# A minibinder against the ribosomal silencing factor RsfS

The binder covered a stretch of beta sheet on RsfS from a Lentisphaerota bacterium, along with the neighbouring loops and a helical segment near the C terminus. This surface offered exposed aromatic and aliphatic side chains, bordered by serines and charged residues.

Target sequence: MRSIFTSTACIEREQEAIINTKERVNEVKVALEDKLAKDVTVWHVAEVSSVTDYYIVASGTSGPHLKALLTGLQQHMKAKGEVAARTSGMADSGWVIIDFVDVVVHIFAPEEREYYNIEDLWVGAKVAE

Starting binder, 67 residues: QSKIKLSELSPKLLKILKIMKKVIDGYNKGIINIDEEIFKRFIIFFFEEFGKQGISKEEVISLLKKL

Here is the predicted structure of the unmutated complex.
């Protein structure tokens, strides 16, 4: 039972030092909102997909705004000990994807968000505001 | 082999197929400059949805050609 020094204390420190999935969702939302993202939506898909646990979708207004959202998100999450596994897309194309493994973030220009309409893939999984 | 027609898809699956086609077309035309590994995650999700209904990857590809 003296492994409690390494087991229980380490678990508590790891949970406090390591962002869990719901905390990661919250920190992503904070980072996006801090850079004035529009229409942030959250989708809990863990029960219906093996790809990820959450999707987060947000809009920016321009290519430079999408770059600011991407850069701001990456810097915020890095300060929390989180580095994206992959970042993809281009702000100039109107669609950027940031992959934190259990949370995948999509940032769109408004026209691209409406055109691709990927949120319709997860009907019924939207997290209430 | 069994050839599923577009008219046989539920409204939900037809919607998913249409979104899938838009994403694949944008990727293939270079309009969406998405990293291949991230694109694969989309593809996995799409095939999972059809697989729940017993629709094979080959059948999905055939359905995409019909759109």
């Amino acid at each position: 039972m003296r492994s409690i020094f390494t087991s229980t204390a380490c678990i508590e420190r790891e949970q406090e030092a390591i962002i869990n999935t719901k905390e990661r969702v919250n920190e992503v939302k904070v980072a996006l909102e801090d850079k004035l993202a529009k229409d942030v939506t959250v989708w809990h898909v863990a029960e219906v997909s093996s790809v990820t646990d959450y999707y987060i979708v947000a809009s920016g207004t321009s290519g430079p705004h999408l770059k600011a959202l991407l850069t701001g998100l990456q810097q915020h999450m890095k300060a929390k000990g989180e580095v994206a596994a992959r970042t993809s897309g281009m702000a100039d194309s109107g669609w950027v994807i940031i992959d934190f493994v259990d949370v995948v973030v999509h940032i769109f220009a408004p026209e691209e968000r409406e055109y691709y309409n990927i949120e319709d893939l997860w009907v019924g999984a939207k997290v209430a505001e | 082999q069994s050839k599923i027609k577009l008219s046989e898809l539920s409204p939900k699956l037809l919607k998913i197929l249409k979104i899938m086609k838009k994403v694949i077309d944008g990727y293939n035309k270079g309009i969406i400059n998405i990293d291949e590994e991230i694109f694969k995650r989309f593809i996995i999700f799409f095939f999972e949805e059809f697989g729940k209904q017993g629709i094979s990857k080959e059948e999905v590809i055939s359905l995409l050609k019909k759109l």

All structures and effects described here were computed predictions, and binding was never measured. Each variant was made from the best design so far, called the baseline, and compared with it.

## The two binder helices

The first variant changed Phe45 to Leu and Glu48 to Tyr in the binder's second helix. Phe45 had rested against target Ser49, Leu121 and Trp122, while Glu48 had hydrogen-bonded to target Ser49 and Ser50. Predicted binding was weaker. Leu45 lay against target Val51 and Tyr55, and Tyr48 touched target Val48 and Ser49 without hydrogen bonding. Losing the bonds to the serines may have contributed, though the substitutions were not tested separately.

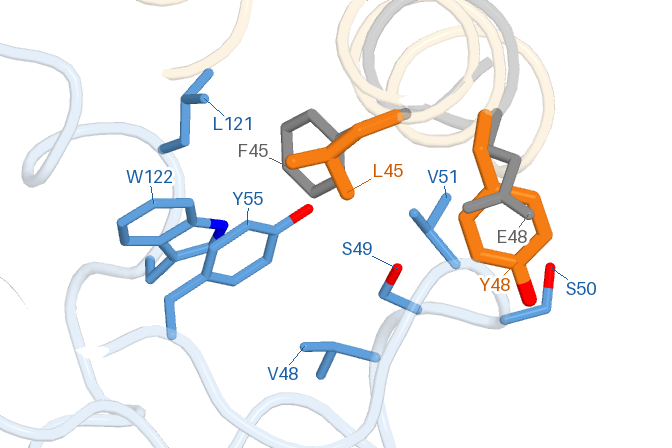
Phe45 to Leu and Glu48 to Tyr near target Ser49, Ser50, Val51 and Leu121, with old side chains gray, new ones orange and target residues blue. Throughout, dashed lines are the polar contacts of just the one model drawn; the text goes by what most predictions agree on, which may be fewer bonds.

Next, Ile19 to Trp in the first helix was paired with Asn33 to Gln in the binder's loop. Ile19 had contacted target Ile118, Asp120 and Leu121; Asn33 had touched target Met90 and shared a backbone hydrogen bond with Gly89. Predicted affinity fell sharply. The binder could not be placed reliably, leaving no contacts to interpret, although a bulky indole may have been hard to accommodate.

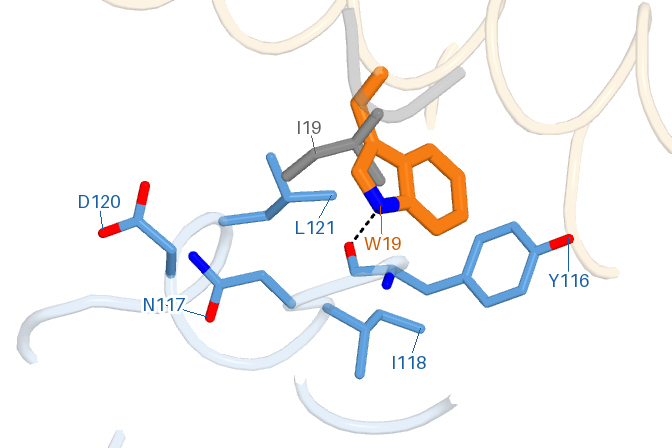
Ile19 to Trp beside target Tyr116, Ile118, Asp120 and Leu121.

Val23 to Ile and Ile38 to Thr altered one position in each helix. Val23 had only grazed target Trp95 and Tyr116, and Ile38 had lain across target Arg86, Ser88 and Ile97. The pair was predicted to boost binding and became the baseline. Ile23 now packed against target Trp95, while Thr38 kept the Ser88 and Ile97 contacts. Either the longer reach at 23 or a smaller, polar residue beside the serine could have been responsible.

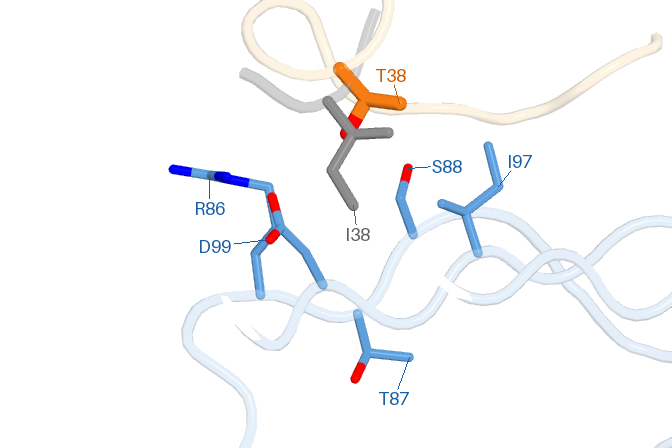
Ile38 to Thr with target Arg86, Ser88 and Ile97.

In the second helix, Phe42 to Tyr came with Glu48 to Leu. Phe42 had sat against target Trp95 and His106, and Glu48 had hydrogen-bonded to target Ser50. This variant was far inferior by the score. Tyr42 added contact with target Ile97 and a hydrogen bond to His106, but Leu48 hardly reached Ser50. The new bond may not have repaid the cost of burying a hydroxyl, and the serine bond was gone too.

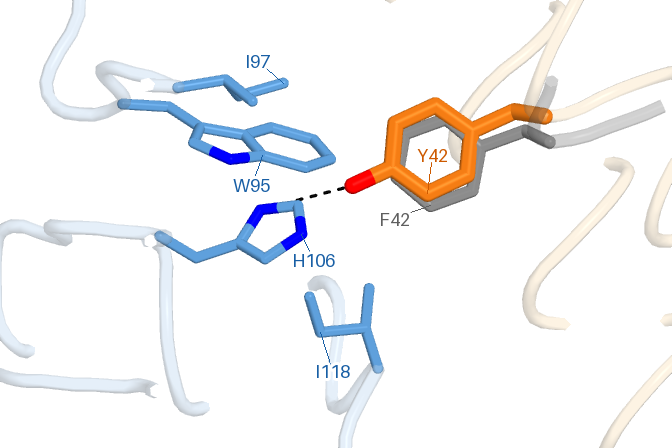
Phe42 to Tyr among target Trp95, Ile97, His106 and Ile118.

## The binder loop and the target sheet

Another variant returned Ile23 to Val and changed Asn33 to Glu. Ile23 had touched target Trp95, while Asn33 had acquired a hydrogen bond to target Ser93 alongside its Gly89 and Met90 contacts. The combination was predicted to diminish binding. Val23 again fell short of the tryptophan, and Glu33 kept the Gly89 and Met90 contacts but lost the Ser93 bond. Either loss could have mattered.

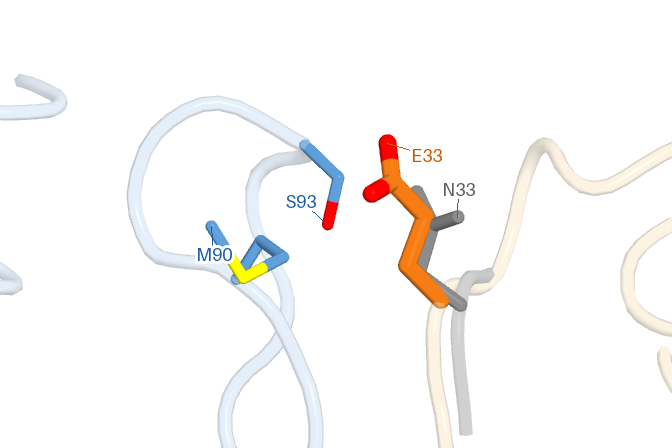
Asn33 to Glu next to target Met90 and Ser93.

Ile32 to Gly was tested alone, at a binder loop position that had leaned on target Trp95 and Tyr116. Predicted affinity fell. Gly32 only skimmed the target, and binder Ile23 also lost its hold on target Trp95. The isoleucine probably served to cover the aromatic rings, and glycine may also have made the loop more flexible.

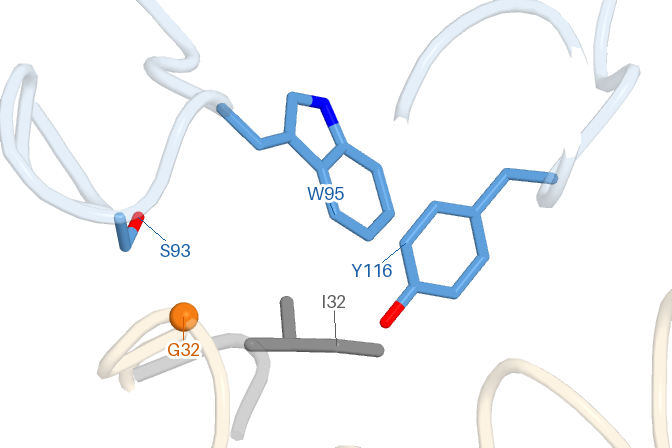
Ile32 to Gly near target Ser93, Trp95 and Tyr116.

Phe42 to Tyr was then combined with Lys52 to Leu. Phe42 had contacted target Trp95 and His106, and Lys52 had hydrogen-bonded to the backbone of target Val48. Predicted binding was much weaker. Tyr42 again bonded to target His106, while Leu52 made no lasting contact. Two large setbacks sharing Tyr42 suggested that this site disfavored the hydroxyl, although each also removed a polar contact elsewhere.

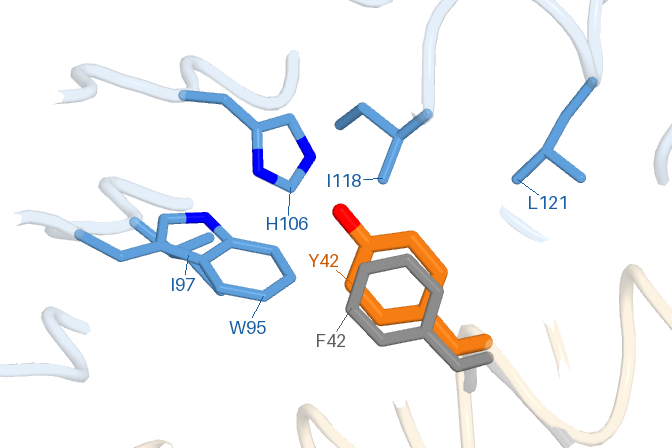
Phe42 to Tyr with target Trp95, His106, Ile118 and Leu121.

Ile34 to Phe in the loop accompanied Phe45 to Pro in the second helix. Ile34 had just brushed target Ser88, Gly89 and Ile97, whereas Phe45 had packed against target Ser49, Leu121 and Trp122. Predicted affinity rose, and both substitutions were carried forward. Phe34 spread over target Ser88, Gly89, Trp95 and Ile97, and Pro45 met target Val51. The ring at 34 plausibly filled a loosely packed space. Proline usually strains a helix, and its own contribution remained unknown.

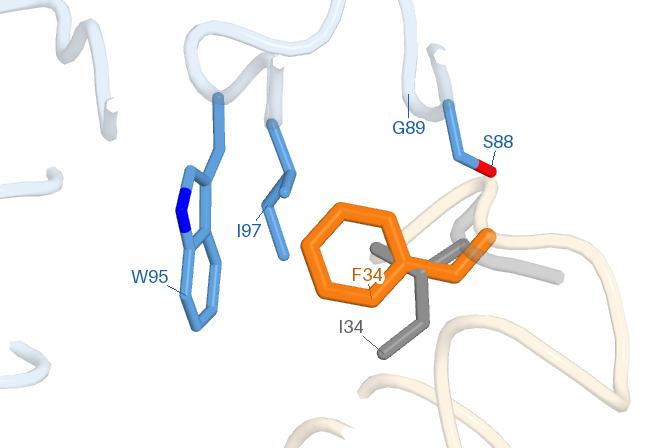
Ile34 to Phe against target Ser88, Gly89, Trp95 and Ile97.

## Around target Leu121 and Trp95

Glu48 to Lys and Glu49 to Trp replaced adjacent acidic residues on the binder. Glu48 had hydrogen-bonded to the side chain and backbone of target Ser50, and Glu49 had touched target Leu121. Together they were predicted to be harmful. Lys48 made only glancing contact with Ser50, and Trp49 found no stable partner. A lysine side chain cannot accept hydrogen bonds as a carboxylate does, which may explain part of the loss.

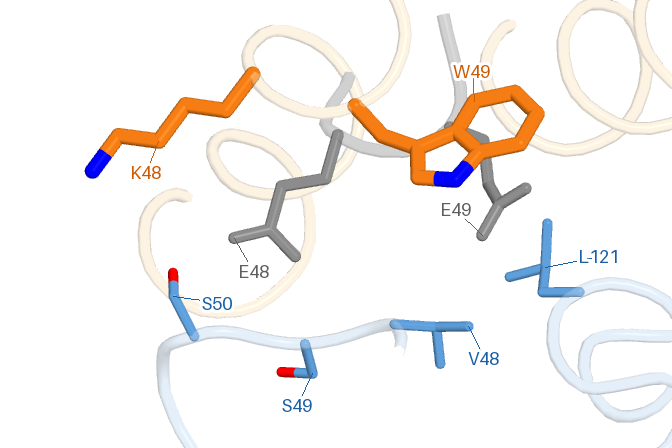
Glu48 to Lys and Glu49 to Trp near target Val48, Ser49, Ser50 and Leu121.

In the first helix, Ile16 to Leu changed the branching of a side chain that had rested on target Leu121. The variant was inferior by the score. Leu16 still touched Leu121 and also reached target Asp120, so the contacts did not explain the result.

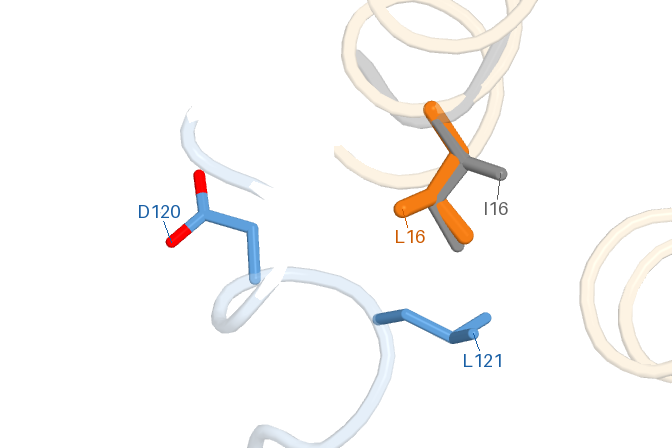
Ile16 to Leu beside target Asp120 and Leu121.

Phe42 to Leu replaced a ring that, in this baseline, had contacted target Trp95, His106 and Ile118. The substitution was predicted to be helpful and joined the baseline. Leu42 retained only the Trp95 contact, so extra packing was not the explanation. A smaller nonpolar residue perhaps let its neighbours settle more comfortably, an idea consistent with the poor predictions for tyrosine here.

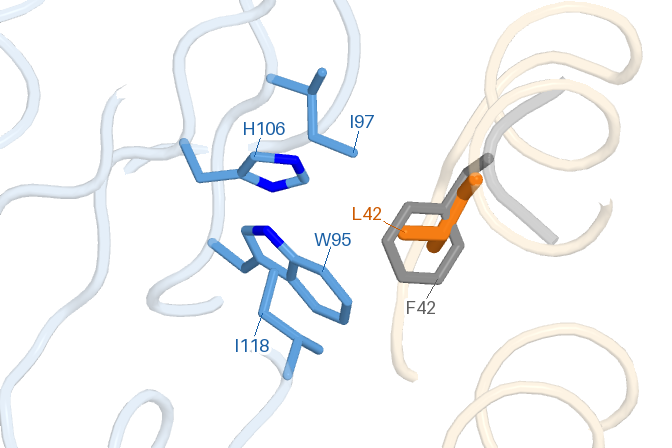
Phe42 to Leu among target Trp95, Ile97, His106 and Ile118.

## The polar rim

Glu48 to Asp and Lys52 to Arg preserved both charges. Glu48 had hydrogen-bonded to target Ser49 and Ser50, while Lys52 by now scarcely reached target Val48. Predicted binding was essentially unchanged, and the baseline stayed. Asp48 kept a bond to Ser50, and Arg52 packed against Val48 and bonded to its backbone. Gains and losses may have cancelled, or both may have been small.

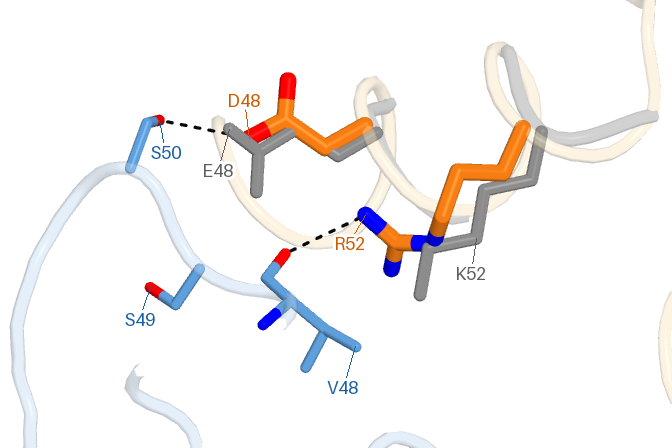
Glu48 to Asp and Lys52 to Arg along target Val48, Ser49 and Ser50.

Arg41 to Leu followed in the second helix. The arginine had formed a salt bridge with target Asp99, hydrogen-bonded to the backbones of target Val51 and Val101, and packed against Val51, while lying close to the like charge of target Arg86. The swap was predicted to be harmless but was not adopted. Leu41 kept only the Val51 packing. Arginine's polar bonds may have been offset by repulsion and the cost of shedding water.

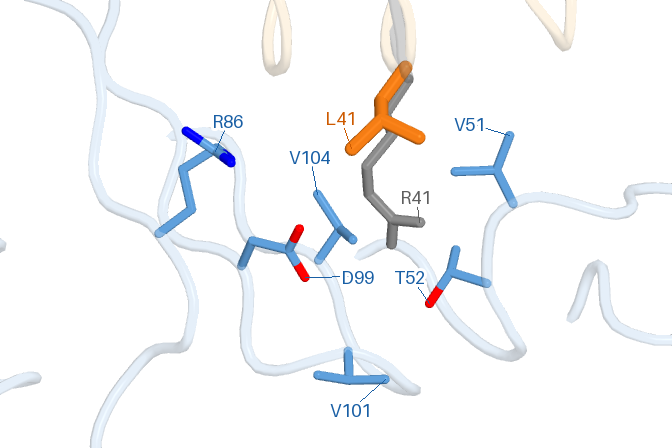
Arg41 to Leu near target Val51, Arg86, Asp99 and Val101.

Asn33 to Gly was paired with Gly51 to Ala. Asn33 had touched target Met90 and bonded to Gly89, whereas binder Gly51 had no regular target partner. Predicted affinity held about level, and neither substitution was kept. Gly33 lost the Met90 contact but preserved the backbone bond, and Ala51 stayed off the target. Position 33 therefore seemed to work mainly through its backbone in this baseline.

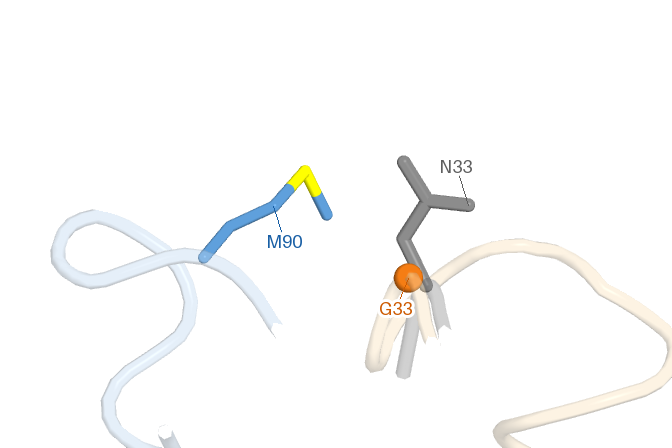
Asn33 to Gly beside target Met90.

## The hydrophobic centre

Phe34 to Ile and Phe46 to Leu exchanged two binder rings for aliphatic groups. Phe34 had covered target Ser88, Gly89, Trp95 and Ile97, and Phe46 had touched target Leu121. The variant was comparable by the score, leaving the baseline in place. Ile34 touched only Ser88, while Leu46 still met Leu121. Binder Leu42 gained contact with target Ile97, and binder Ile19 with target Leu121, perhaps compensating. This cautioned against crediting Phe34 alone for the earlier gain.

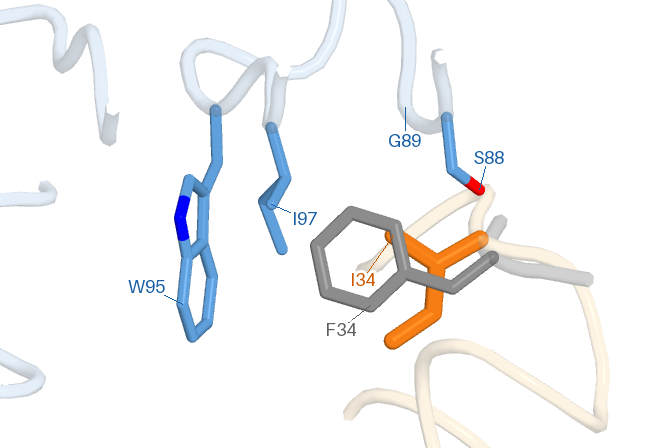
Phe34 to Ile with target Ser88, Gly89, Trp95 and Ile97.

Ile23 to Thr and Leu42 to Met altered two residues that had both contacted target Trp95, with Ile23 also reaching target Tyr116. The pair was predicted to diminish binding. Thr23 kept only the tryptophan contact, while Met42 touched Trp95 and Ile97. Reduced nonpolar cover at 23 or methionine's greater flexibility could have accounted for the decline.

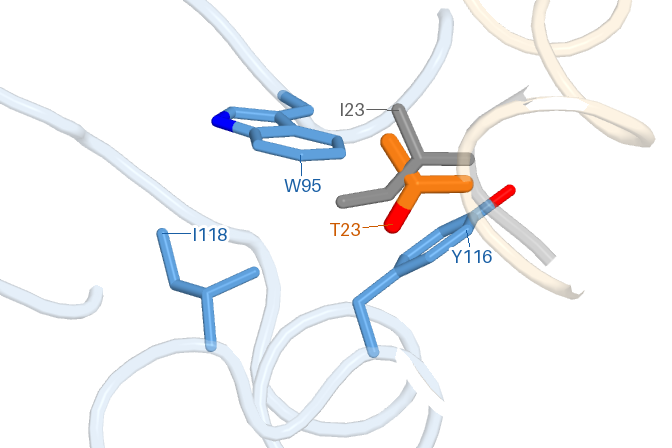
Ile23 to Thr near target Trp95, Tyr116 and Ile118.

## The whole interface

The best design carried Val23 to Ile, Ile34 to Phe, Ile38 to Thr, Phe42 to Leu and Phe45 to Pro. Its predicted binding was far stronger than that of the starting binder, and its interface was modelled with confidence.

Final sequence: QSKIKLSELSPKLLKILKIMKKIIDGYNKGIINFDEETFKRLIIPFFEEFGKQGISKEEVISLLKKL

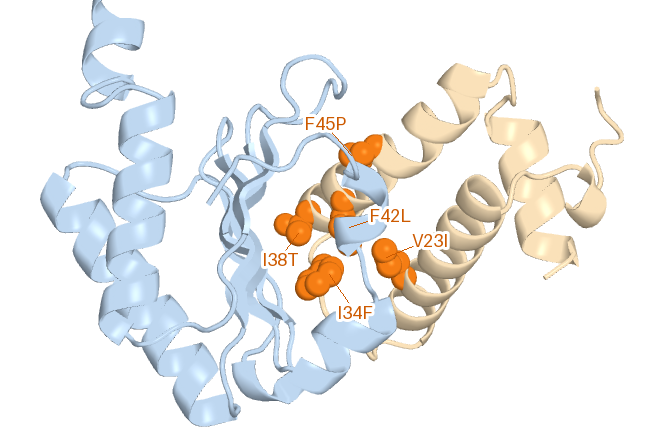
The final complex, with the target pale blue, the binder pale orange and side chains that differ from the start as orange spheres.

The predictions favored nonpolar cover over target Trp95 and Tyr116. The clearest evidence came from single substitutions in the binder: Ile beat Gly at 32, and Leu beat Phe at 42. Ile23 with Thr38, and Phe34 with Pro45, were favored as pairs, although a ring at 34 did not appear essential. Against target Leu121, the predictions preferred Ile to Leu at binder position 16.

At the rim, they favored keeping an acidic residue at binder position 48 to meet target Ser50, though that position was never changed alone. Binder position 41 accepted Arg or Leu, and position 33 tolerated Gly with its backbone bond intact. The predictions argued against stripping the side chain from 32 and, on evidence from paired substitutions only, against Tyr at 42, Trp at 19, smaller residues at 23 and losing the carboxylate at 48.